Target, the molecular chaperone Tir from Alphaproteobacteria (possibly one domain of it): MTAMQDEEIKSALRLFCEFNGIEVPETIDDDVIAIDVNGVTEIWLSYLDAGELEVYAEIEGIDTDDPGIQRLLLESNFMGMATGSARFAISPVNDKAVLSERWNYERLLAENAPEGLGRFAAMVESWRTEGVALLQSKARGDEEQPGVPENAEIFRL
Starting antibody, heavy and light variable chains: VH: QVQLVQSGSELKKPGASVKVSCKASGYNFTIHAIHWVRQAPGQGLEWMGWIFPGDGEITYADDFKGRFVFSLDTSVSTAYLQISSLKAEDTAVYYCARANILIDTLDYWGQGTLVTVSS VL: DIVMTQSPLSLPVTPGEPASISCKSSQSLRPPEKQSLLTAWYLQKPGQSPQLLIYWLSSRASGVPDRFSGSGSGTDFTLKISRVEAEDVGVYYCKQSFGSPAFGQGTKLEIK

A model of the two together, with the target as the first chain:
């Protein structure tokens, strides 16, 4: 059952690539597949049990050890406010921030699948180009500090 | 620096067509939607719809389905608003604005394009 | 479609005094927390394009002074200015983005 579903999802992914003018990745038979959306946004796919794909990307430059950043990542997930149908996680393997969403066979073959992938890629690229600075700004300056002027900090240095 | 620069004002007669351009710079044009907003003289802001450069998806507000057409030229990072069969009531300033996908709001606006349709 | 209704439509204010602008949605949407968070405020100064003030109900956009604050719940939203300055003159618009986006009618703030 699982092996049959894996072959079905691989076949669906080949058709998706062909219909959308995407080269079938050399990695399609690997555990992790890399594809390049719009020639600029690399995303990864991992085969999951029960014929699903995890569609994901790492977002570099996020300080995942900072509790303020951790909170902001969780807030970004709230009802998809800054993540859409995706979500942030922190990888327990390498501590990187990861943006991911789950696709099944039916979603991959849906008429709007290219639009769905394009939106995920835009979300990834937005986080890679603008989101890291947004997080840093929100973590440092969400509110002006009422009791500690900025020039007081300069004197400590 | 993110910037949206619109084409200059237009003076048209009823029944003509107009095409307003909105050139984006300072970011990857494909990652944020472009919204169009109308402001008739002395009136408030009226949302017209959006177009997403990443996949070309378009949504029109109900009152703007028909004579109003959004389009893109991604090779020059430009969005367009075309209005056909112009009427006097189409006289307005037309804004393009970038909808930031991360905060779901219009964070950068063009300078506006005045379209005047003499009755 | 959702209608956003602002009150008041005209707001003359003495410099240094507080100001408050109300915005009400015509429909309660589910989930109500997402409806609240997809509320923003814009300022259009005379002769200028609109500029973002508040996003996600209460987050200030970059460069917006902390005398501006947004709040609300359900269908009722408020923009407050703790001490009005001459540079705050213009028309304030609320906007919701959940489902079909809609602007309020605008509130003209003037120095009296």
């Amino acid at each position: 059952m699982t092996a049959m579903q894996d072959e079905e999802i691989k076949s669906a992914l080949r058709l998706f690539c062909e219909f959308n003018g995407i080269e079938v990745p050399e990695t399609i038979d690997d555990d992790v597949i890399a594809i390049d959306v719009n020639g600029v946004t690399e995303i990864w796919l991992s085969y999951l049990d029960a014929g699903e794909l995890e569609v994901y990307a790492e977002i570099e430059g996020i300080d995942t050890d900072d509790p303020g950043i951790q909170r902001l990542l969780l807030e970004s997930n709230f009802m998809g406010m800054a993540t859409g149908s995706a979500r942030f996680a922190i990888s327990p393997v390498n501590d990187k921030a990861v943006l991911s969403e789950r696709w099944n066979y039916e979603r991959l073959l849906a008429e709007n699948a290219p639009e769905g992938l394009g939106r995920f890629a835009a979300m990834v690229e937005s986080w890679r180009t603008e989101g890291v600075a947004l997080l840093q700004s929100k973590a440092r300056g969400d509110e002006e500090q009422p009791g500690v002027p900025e020039n007081a900090e300069i004197f400590r240095l | 620096q993110v910037q949206l620069v619109q084409s200059g004002s237009e003076l048209k007669k009823p029944g003509a067509s107009v095409k307003v351009s909105c050139k984006a710079s300072g970011y990857n044009f494909t990652i944020h939607a472009i919204h169009w907003v109308r402001q008739a003289p002395g009136q408030g802001l009226e949302w017209m719809g959006w177009i997403f450069p990443g996949d070309g998806e378009i949504t029109y507000a109900d009152d703007f389905k028909g004579r109003f057409v959004f389009s893109l030229d991604t090779s020059v990072s430009t969005a367009y608003l075309q209005i056909s069969s112009l009427k006097a009531e189409d006289t307005a300033v037309y804004y393009c604005a970038r909808a930031n996908i991360l905060i779901d709001t219009l964070d950068y606006w063009g300078q506006g394009t005045l379209v005047t349709v003499s009755s | 479609d959702i209608v956003m209704t602002q009150s008041p439509l005209s707001l003359p204010v003495t410099p240094g005094e507080p100001a408050s602008i109300s915005c009400k949605s015509s429909q309660s949407l589910r989930p109500p927390e997402k409806q609240s968070l997809l509320t923003a405020w814009y300022l259009q100064k005379p002769g200028q394009s609109p500029q973002l003030l508040i996003y996600w109900l209460s987050s200030r956009a970059s460069g917006v002074p902390d005398r501006f604050s947004g709040s609300g719940s359900g269908t009722d939203f408020t923009l407050k200015i703790s001490r009005v300055e001459a540079e705050d003159v213009g028309v304030y618009y609320c906007k919701q983005s959940f489902g079909s986006p809609a602007f309020g009618q605008g509130t003209k703030l003037e120095i009296k």

Residues were numbered straight along each chain, not by an antibody scheme. Every structure and every binding outcome here was computed, not measured.

The antibody faced a helical surface of Tir and a neighboring loop. The helical part mixed charge with grease: Glu115, Arg119, Glu125 and Glu130 lay among Ala122, Met123, Trp127 and Leu134. The loop offered Phe78, Met79, Met81 and Ala82.

The heavy chain covered the helices. Its Asp55 and Glu57 formed salt bridges with target Arg119, Arg98 formed one with Glu130, and His32 hydrogen-bonded to Glu130. Ile31, Phe52, Ile101 and Leu102 filled the spaces between. The light chain covered the loop with Pro31, Glu33, Lys34, Leu37, Leu38 and Trp56.

Each candidate below was compared with the reference, meaning the best design so far.

## Candidate 1: heavy position 31

The change was proline in place of heavy Ile31, in the first heavy loop. It scored below the reference, which stayed as it was. Ile31 had rested against target Ala122, Glu125 and Ser126; Pro31 kept only Ala122. The pose moved, and both His32's hydrogen bond to Glu130 and Asp55's salt bridge with Arg119 were lost, although heavy Asn28 gained a hydrogen bond to Glu125. Proline's smaller, rigid side chain probably filled this spot less well.

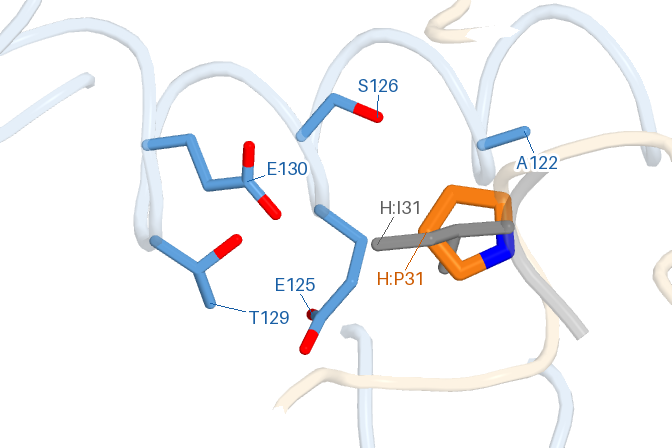
Proline in place of heavy Ile31, with the old side chain in gray, the new one in orange and target residues, including Ala122, Glu125 and Ser126, in blue. Only one of the repeated predictions is pictured each time, with dashes for its possible hydrogen bonds; the description keeps to bonds found in a majority of the models.

## Candidate 2: heavy 32 and 102, light 34

Three changes came together: serine in place of heavy His32, proline in place of heavy Leu102, and leucine in place of light Lys34. The calculation strongly disfavored the set, and the reference was kept. Before, His32 had bonded to Glu130, Leu102 had nestled against Ser126, Trp127 and Leu134, and Lys34 had lain along Met79 and Met81. No trustworthy complex was predicted afterward, so the new contacts cannot be read, nor the blame divided.

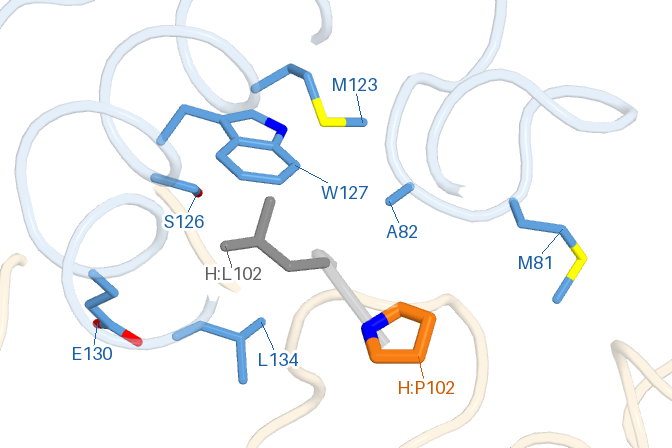
Proline in place of heavy Leu102, laid onto the earlier design's pose near target Ser126, Trp127 and Leu134.

## Candidate 3: heavy position 32 alone

Here serine in place of heavy His32 was the only change. It scored below the reference, which again stood. The hydrogen bond to target Glu130 disappeared and Ser32 found no lasting partner. The pose also moved, costing heavy Leu102 its contact with Leu134. Serine is much shorter than histidine, so it may simply not have reached across.

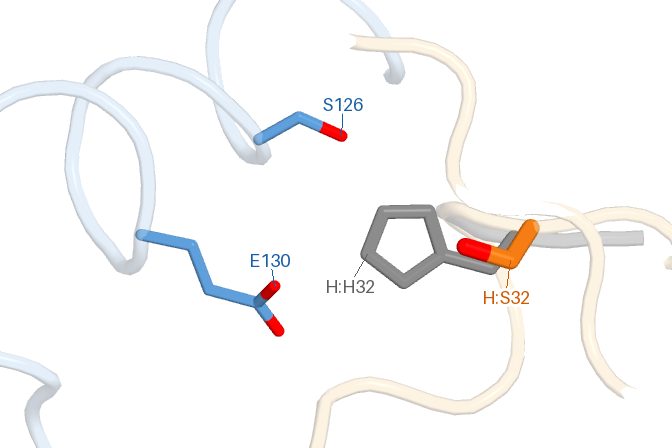
Serine in place of heavy His32, near target Ser126 and Glu130.

## Candidate 4: light position 55

The change was glutamate in place of light Tyr55, a framework residue at the edge of the interface. It fell far below the reference, which was retained. Tyr55 had made only slight contact with target Leu134 and Lys138, and the modelled complex with Glu55 was too uncertain to interpret. The contacts do not explain so large a drop, particularly as a negative charge near Lys138 might have been expected to suit.

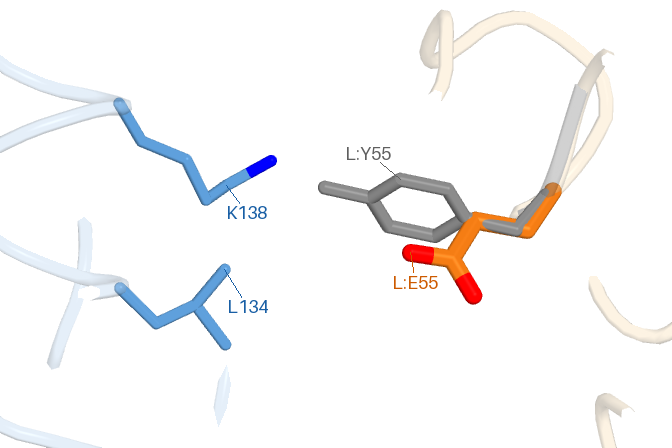
Glutamate in place of light Tyr55, laid onto the earlier design's pose near target Leu134 and Lys138.

## Candidate 5: light position 30

Lysine in place of light Arg30, in the first light loop, was the change. It scored level with the reference, which was not replaced. Neither side chain held a lasting contact with the target, though the pose moved somewhat. Both carry a positive charge, so the swap altered little chemically.

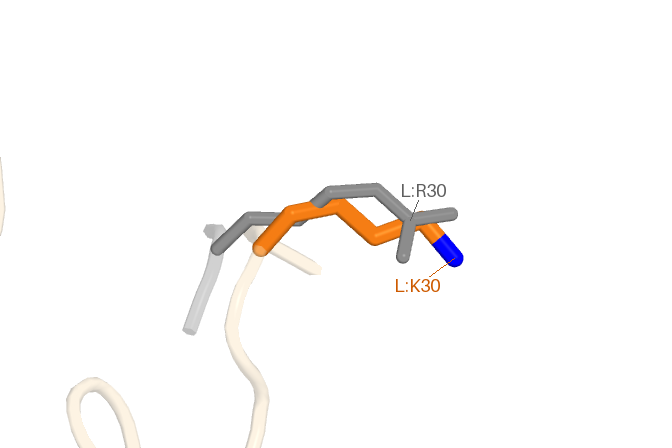
Lysine in place of light Arg30, with no target residue close enough to be drawn.

## Candidate 6: light position 37

Isoleucine in place of light Leu37 was tried next. The calculation disfavored it, leaving the reference unchanged. Leu37 had touched both Phe78 and Met81 of the target loop; Ile37 kept Met81 but lost Phe78. The pose moved, and heavy Leu102 again lost Leu134. Since both side chains are greasy, the shape of leucine probably mattered here.

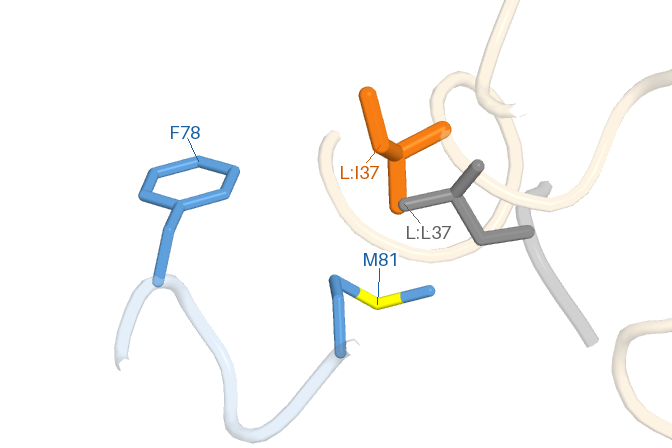
Isoleucine in place of light Leu37, near target Phe78 and Met81.

## Candidate 7: heavy position 33

The change was glutamate in place of heavy Ala33, in the first heavy loop. It scored above the reference and became the new one. Ala33 had held no lasting contact, whereas Glu33 formed a salt bridge with target Arg119. As the pose moved, Asp55 lost its own bridge to Arg119 and Leu102 lost Leu134, while Ile101 gained Ala122 and Ser126. A negative charge opposite Arg119 likely helped.

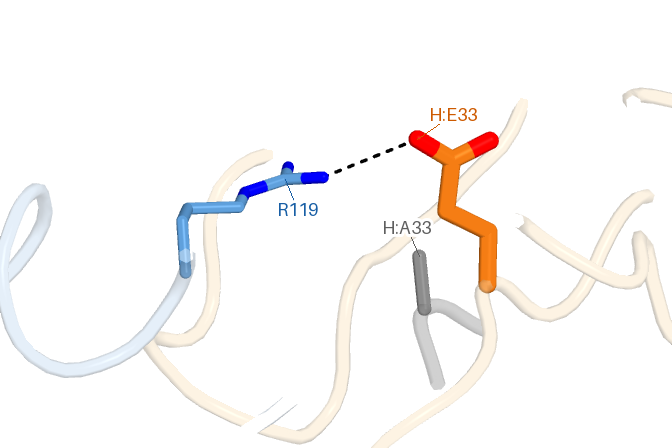
Glutamate in place of heavy Ala33, near target Arg119.

## Candidate 8: heavy 33 and 107, light 31

Valine replaced heavy Glu33, asparagine replaced heavy Asp107, and glutamine replaced light Pro31. Together they scored below the reference, which was kept. Val33 could not pair with Arg119; Asp55 regained that bridge, but His32 lost Glu130 and Ile101 lost Ala122 and Met123. Asn107 removed a negative charge close to target Glu130, which might have been expected to help, while Gln31 only grazed Met79, where Pro31 had fitted closely. The three effects cannot be separated.

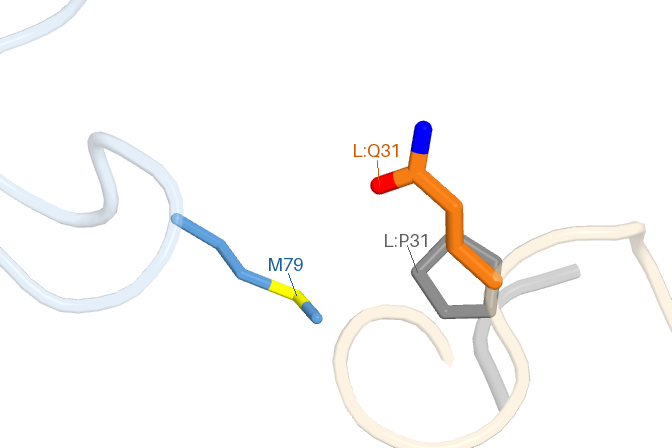
Glutamine in place of light Pro31, near target Met79.

## Candidate 9: heavy position 102 alone

This candidate had one change, proline in place of heavy Leu102 in the third heavy loop. It scored far below the reference, which remained. Pro102 still touched target Ser126 and Trp127, so the damage showed elsewhere: His32 lost its bond to Glu130, and Ile101 lost Ala122 and Ser126. Proline's rigidity probably disturbed the loop around it.

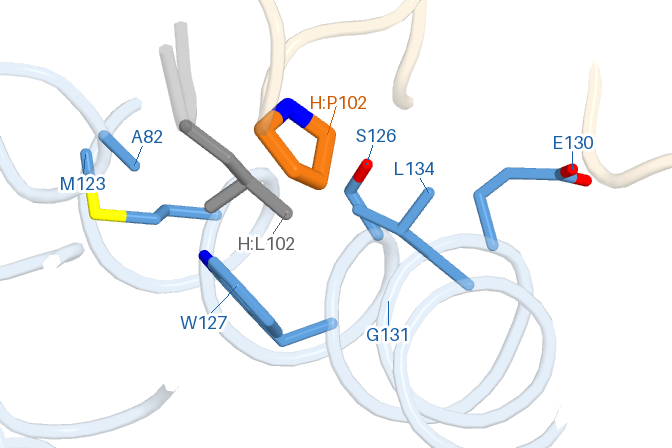
Proline in place of heavy Leu102, near target residues including Ser126 and Trp127.

## Candidate 10: light position 30 again

Lysine in place of light Arg30 returned, now beside heavy Glu33. Once more the calculation found no real difference, and the reference was unchanged. Neither residue had a lasting target contact, consistent with a position that tolerates either positive side chain.

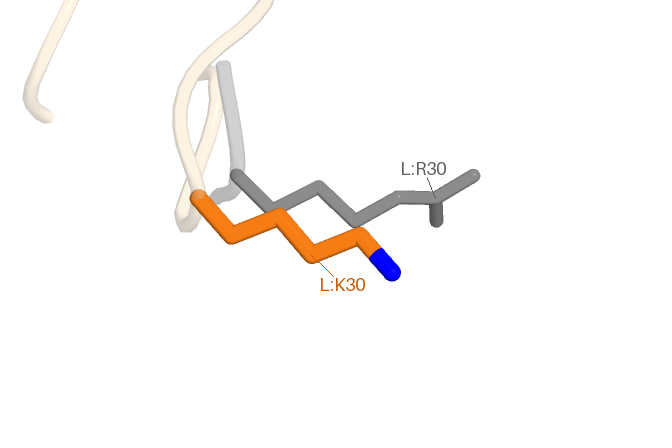
Lysine in place of light Arg30 in the later design, with no target residue close enough to be drawn.

## Candidate 11: heavy position 101

The change was glutamine in place of heavy Ile101, in the third heavy loop. The calculation favored it, and it became the reference. Ile101 had lain against target Ala122, Met123 and Ser126. Gln101 kept Met123 and added a hydrogen bond to Ser126, while Asp104 came to rest on Met81 as the pose moved. A polar side chain probably suited Ser126 better than a purely greasy one.

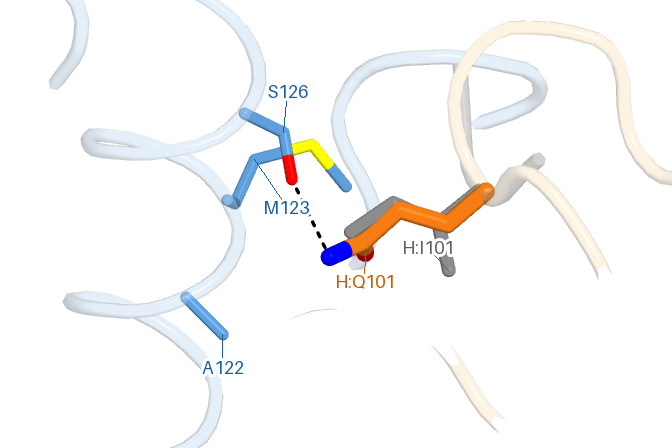
Glutamine in place of heavy Ile101, near target Ala122, Met123 and Ser126.

## Candidate 12: heavy 55 and 57, light 59

Methionine replaced heavy Asp55, aspartate replaced heavy Glu57, and glutamine replaced light Ser59. The set scored below the reference, which was retained. Met55 spread over target Pro114, Glu115 and Gly118, where Asp55 had met only Glu115. Asp57 kept the salt bridge with Arg119 but sat close to the like-charged Glu115. Gln59, like Ser59, made only slight contact with Lys138. That repulsion may have contributed, but no single change can be blamed.

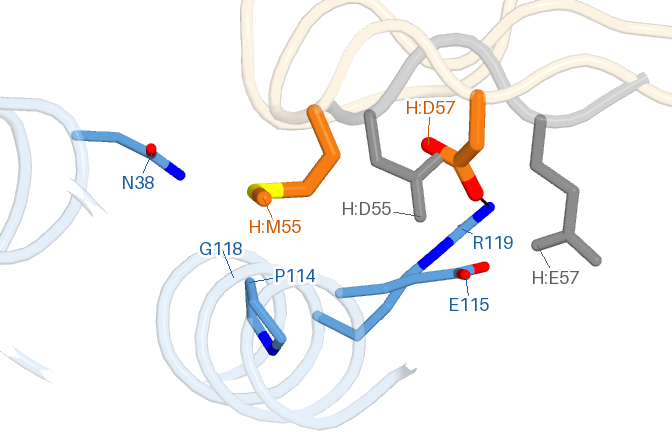
Methionine in place of heavy Asp55 and aspartate in place of heavy Glu57, near target Glu115 and Arg119.

## Candidate 13: heavy 57, light 56 and 58

Aspartate replaced heavy Glu57, aspartate replaced light Trp56, and phenylalanine replaced light Ser58. This candidate scored about the same as the reference, which stayed. Asp57 lost the bridge to Arg119, and Asp56 merely brushed Met81, where Trp56 had covered Met81 and Ala82. Phe58, like Ser58, had no lasting contact. The contacts alone do not explain why such losses cost so little.

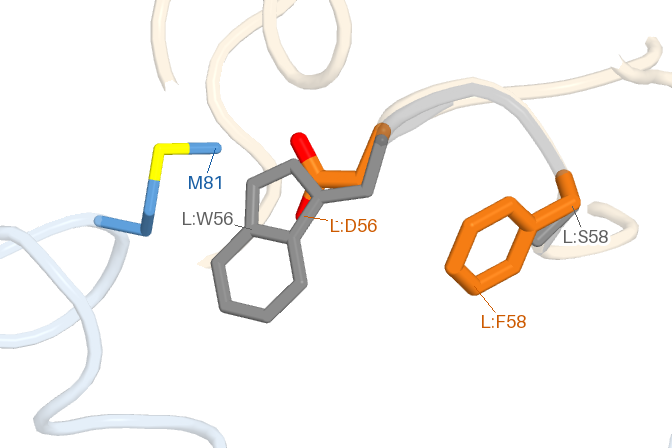
Aspartate in place of light Trp56 and phenylalanine in place of light Ser58, with the old binder laid onto the new pose near target Met81.

## Candidate 14: heavy 30, 32 and 104

Leucine replaced heavy Thr30, glutamine replaced heavy His32, and asparagine replaced heavy Asp104. Together they scored above the reference and became the new one. Leu30 settled against target Asn38, where Thr30 had only grazed Ala122. Gln32 gave up Glu130 for a hydrogen bond to Ser126. Asn104 stayed on Met81 and added a hydrogen bond to its backbone. Leu102 lost contact with Glu130. The added polar bonds may have helped, but the gain belongs to the set.

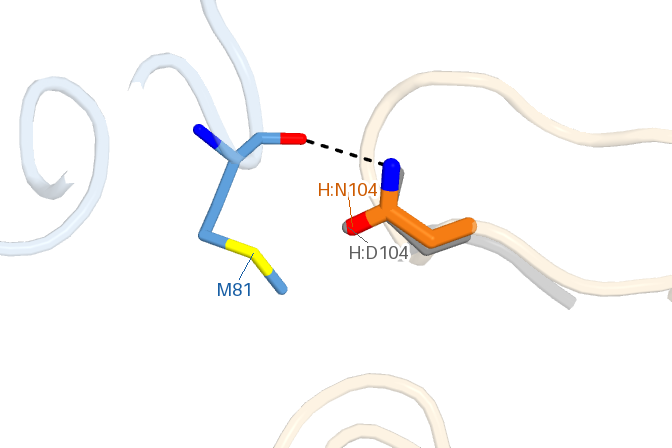
Asparagine in place of heavy Asp104, near target Met81.

## Candidate 15: heavy position 98

The change was leucine in place of heavy Arg98, in the third heavy loop. It scored far below the reference, which was kept. Arg98 had formed a salt bridge with target Glu130; Leu98 found no lasting contact. The pose moved, and Asn104 lost Met81 altogether. Leucine has no charge to answer Glu130, the likeliest reason for the fall.

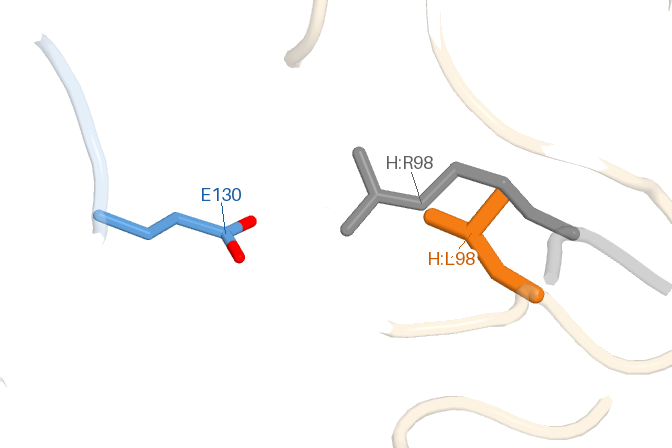
Leucine in place of heavy Arg98, near target Glu130.

## The best design

Candidate 14 finished as the overall best, predicted to be far better than the start. It carried heavy Leu30, Gln32, Glu33, Gln101 and Asn104.

Final heavy and light variable chains: VH: QVQLVQSGSELKKPGASVKVSCKASGYNFLIQEIHWVRQAPGQGLEWMGWIFPGDGEITYADDFKGRFVFSLDTSVSTAYLQISSLKAEDTAVYYCARANQLINTLDYWGQGTLVTVSS VL: DIVMTQSPLSLPVTPGEPASISCKSSQSLRPPEKQSLLTAWYLQKPGQSPQLLIYWLSSRASGVPDRFSGSGSGTDFTLKISRVEAEDVGVYYCKQSFGSPAFGQGTKLEIK

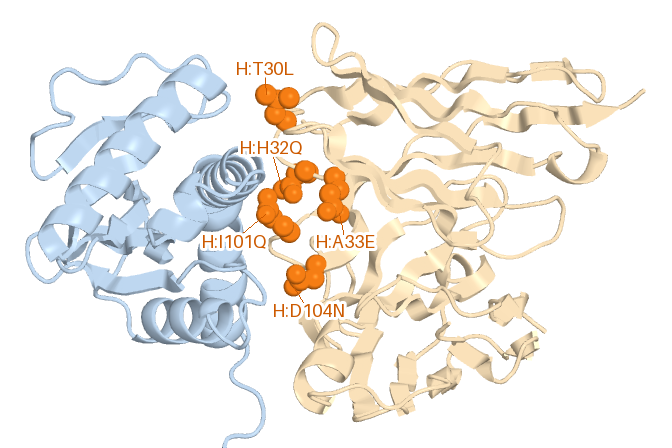
The whole final complex, with the target in pale blue, the binder in pale orange and the side chains that differ from the start as orange spheres.

## What this target wants from a binder

The predictions favored a positive side chain at heavy 98 to answer Glu130, and a negative one at heavy 33 to answer Arg119. At heavy 101, a polar side chain able to bond with Ser126 while still covering Met123 was preferred to isoleucine. Heavy 32 appeared to need enough reach for a hydrogen bond: serine fell short, while glutamine appeared in a favored set. Leu30 and Asn104 shared that set, so their separate value is unproven.

Greasy contacts mattered too. Leucine was preferred at heavy 102 and light 37, and isoleucine at heavy 31. Proline was best avoided at heavy 31 and especially at heavy 102, as was glutamate at light 55. Light 30 accepted arginine or lysine. Heavy 55 and 57 and light 31 and 56 were changed only in groups, so their individual needs remain open.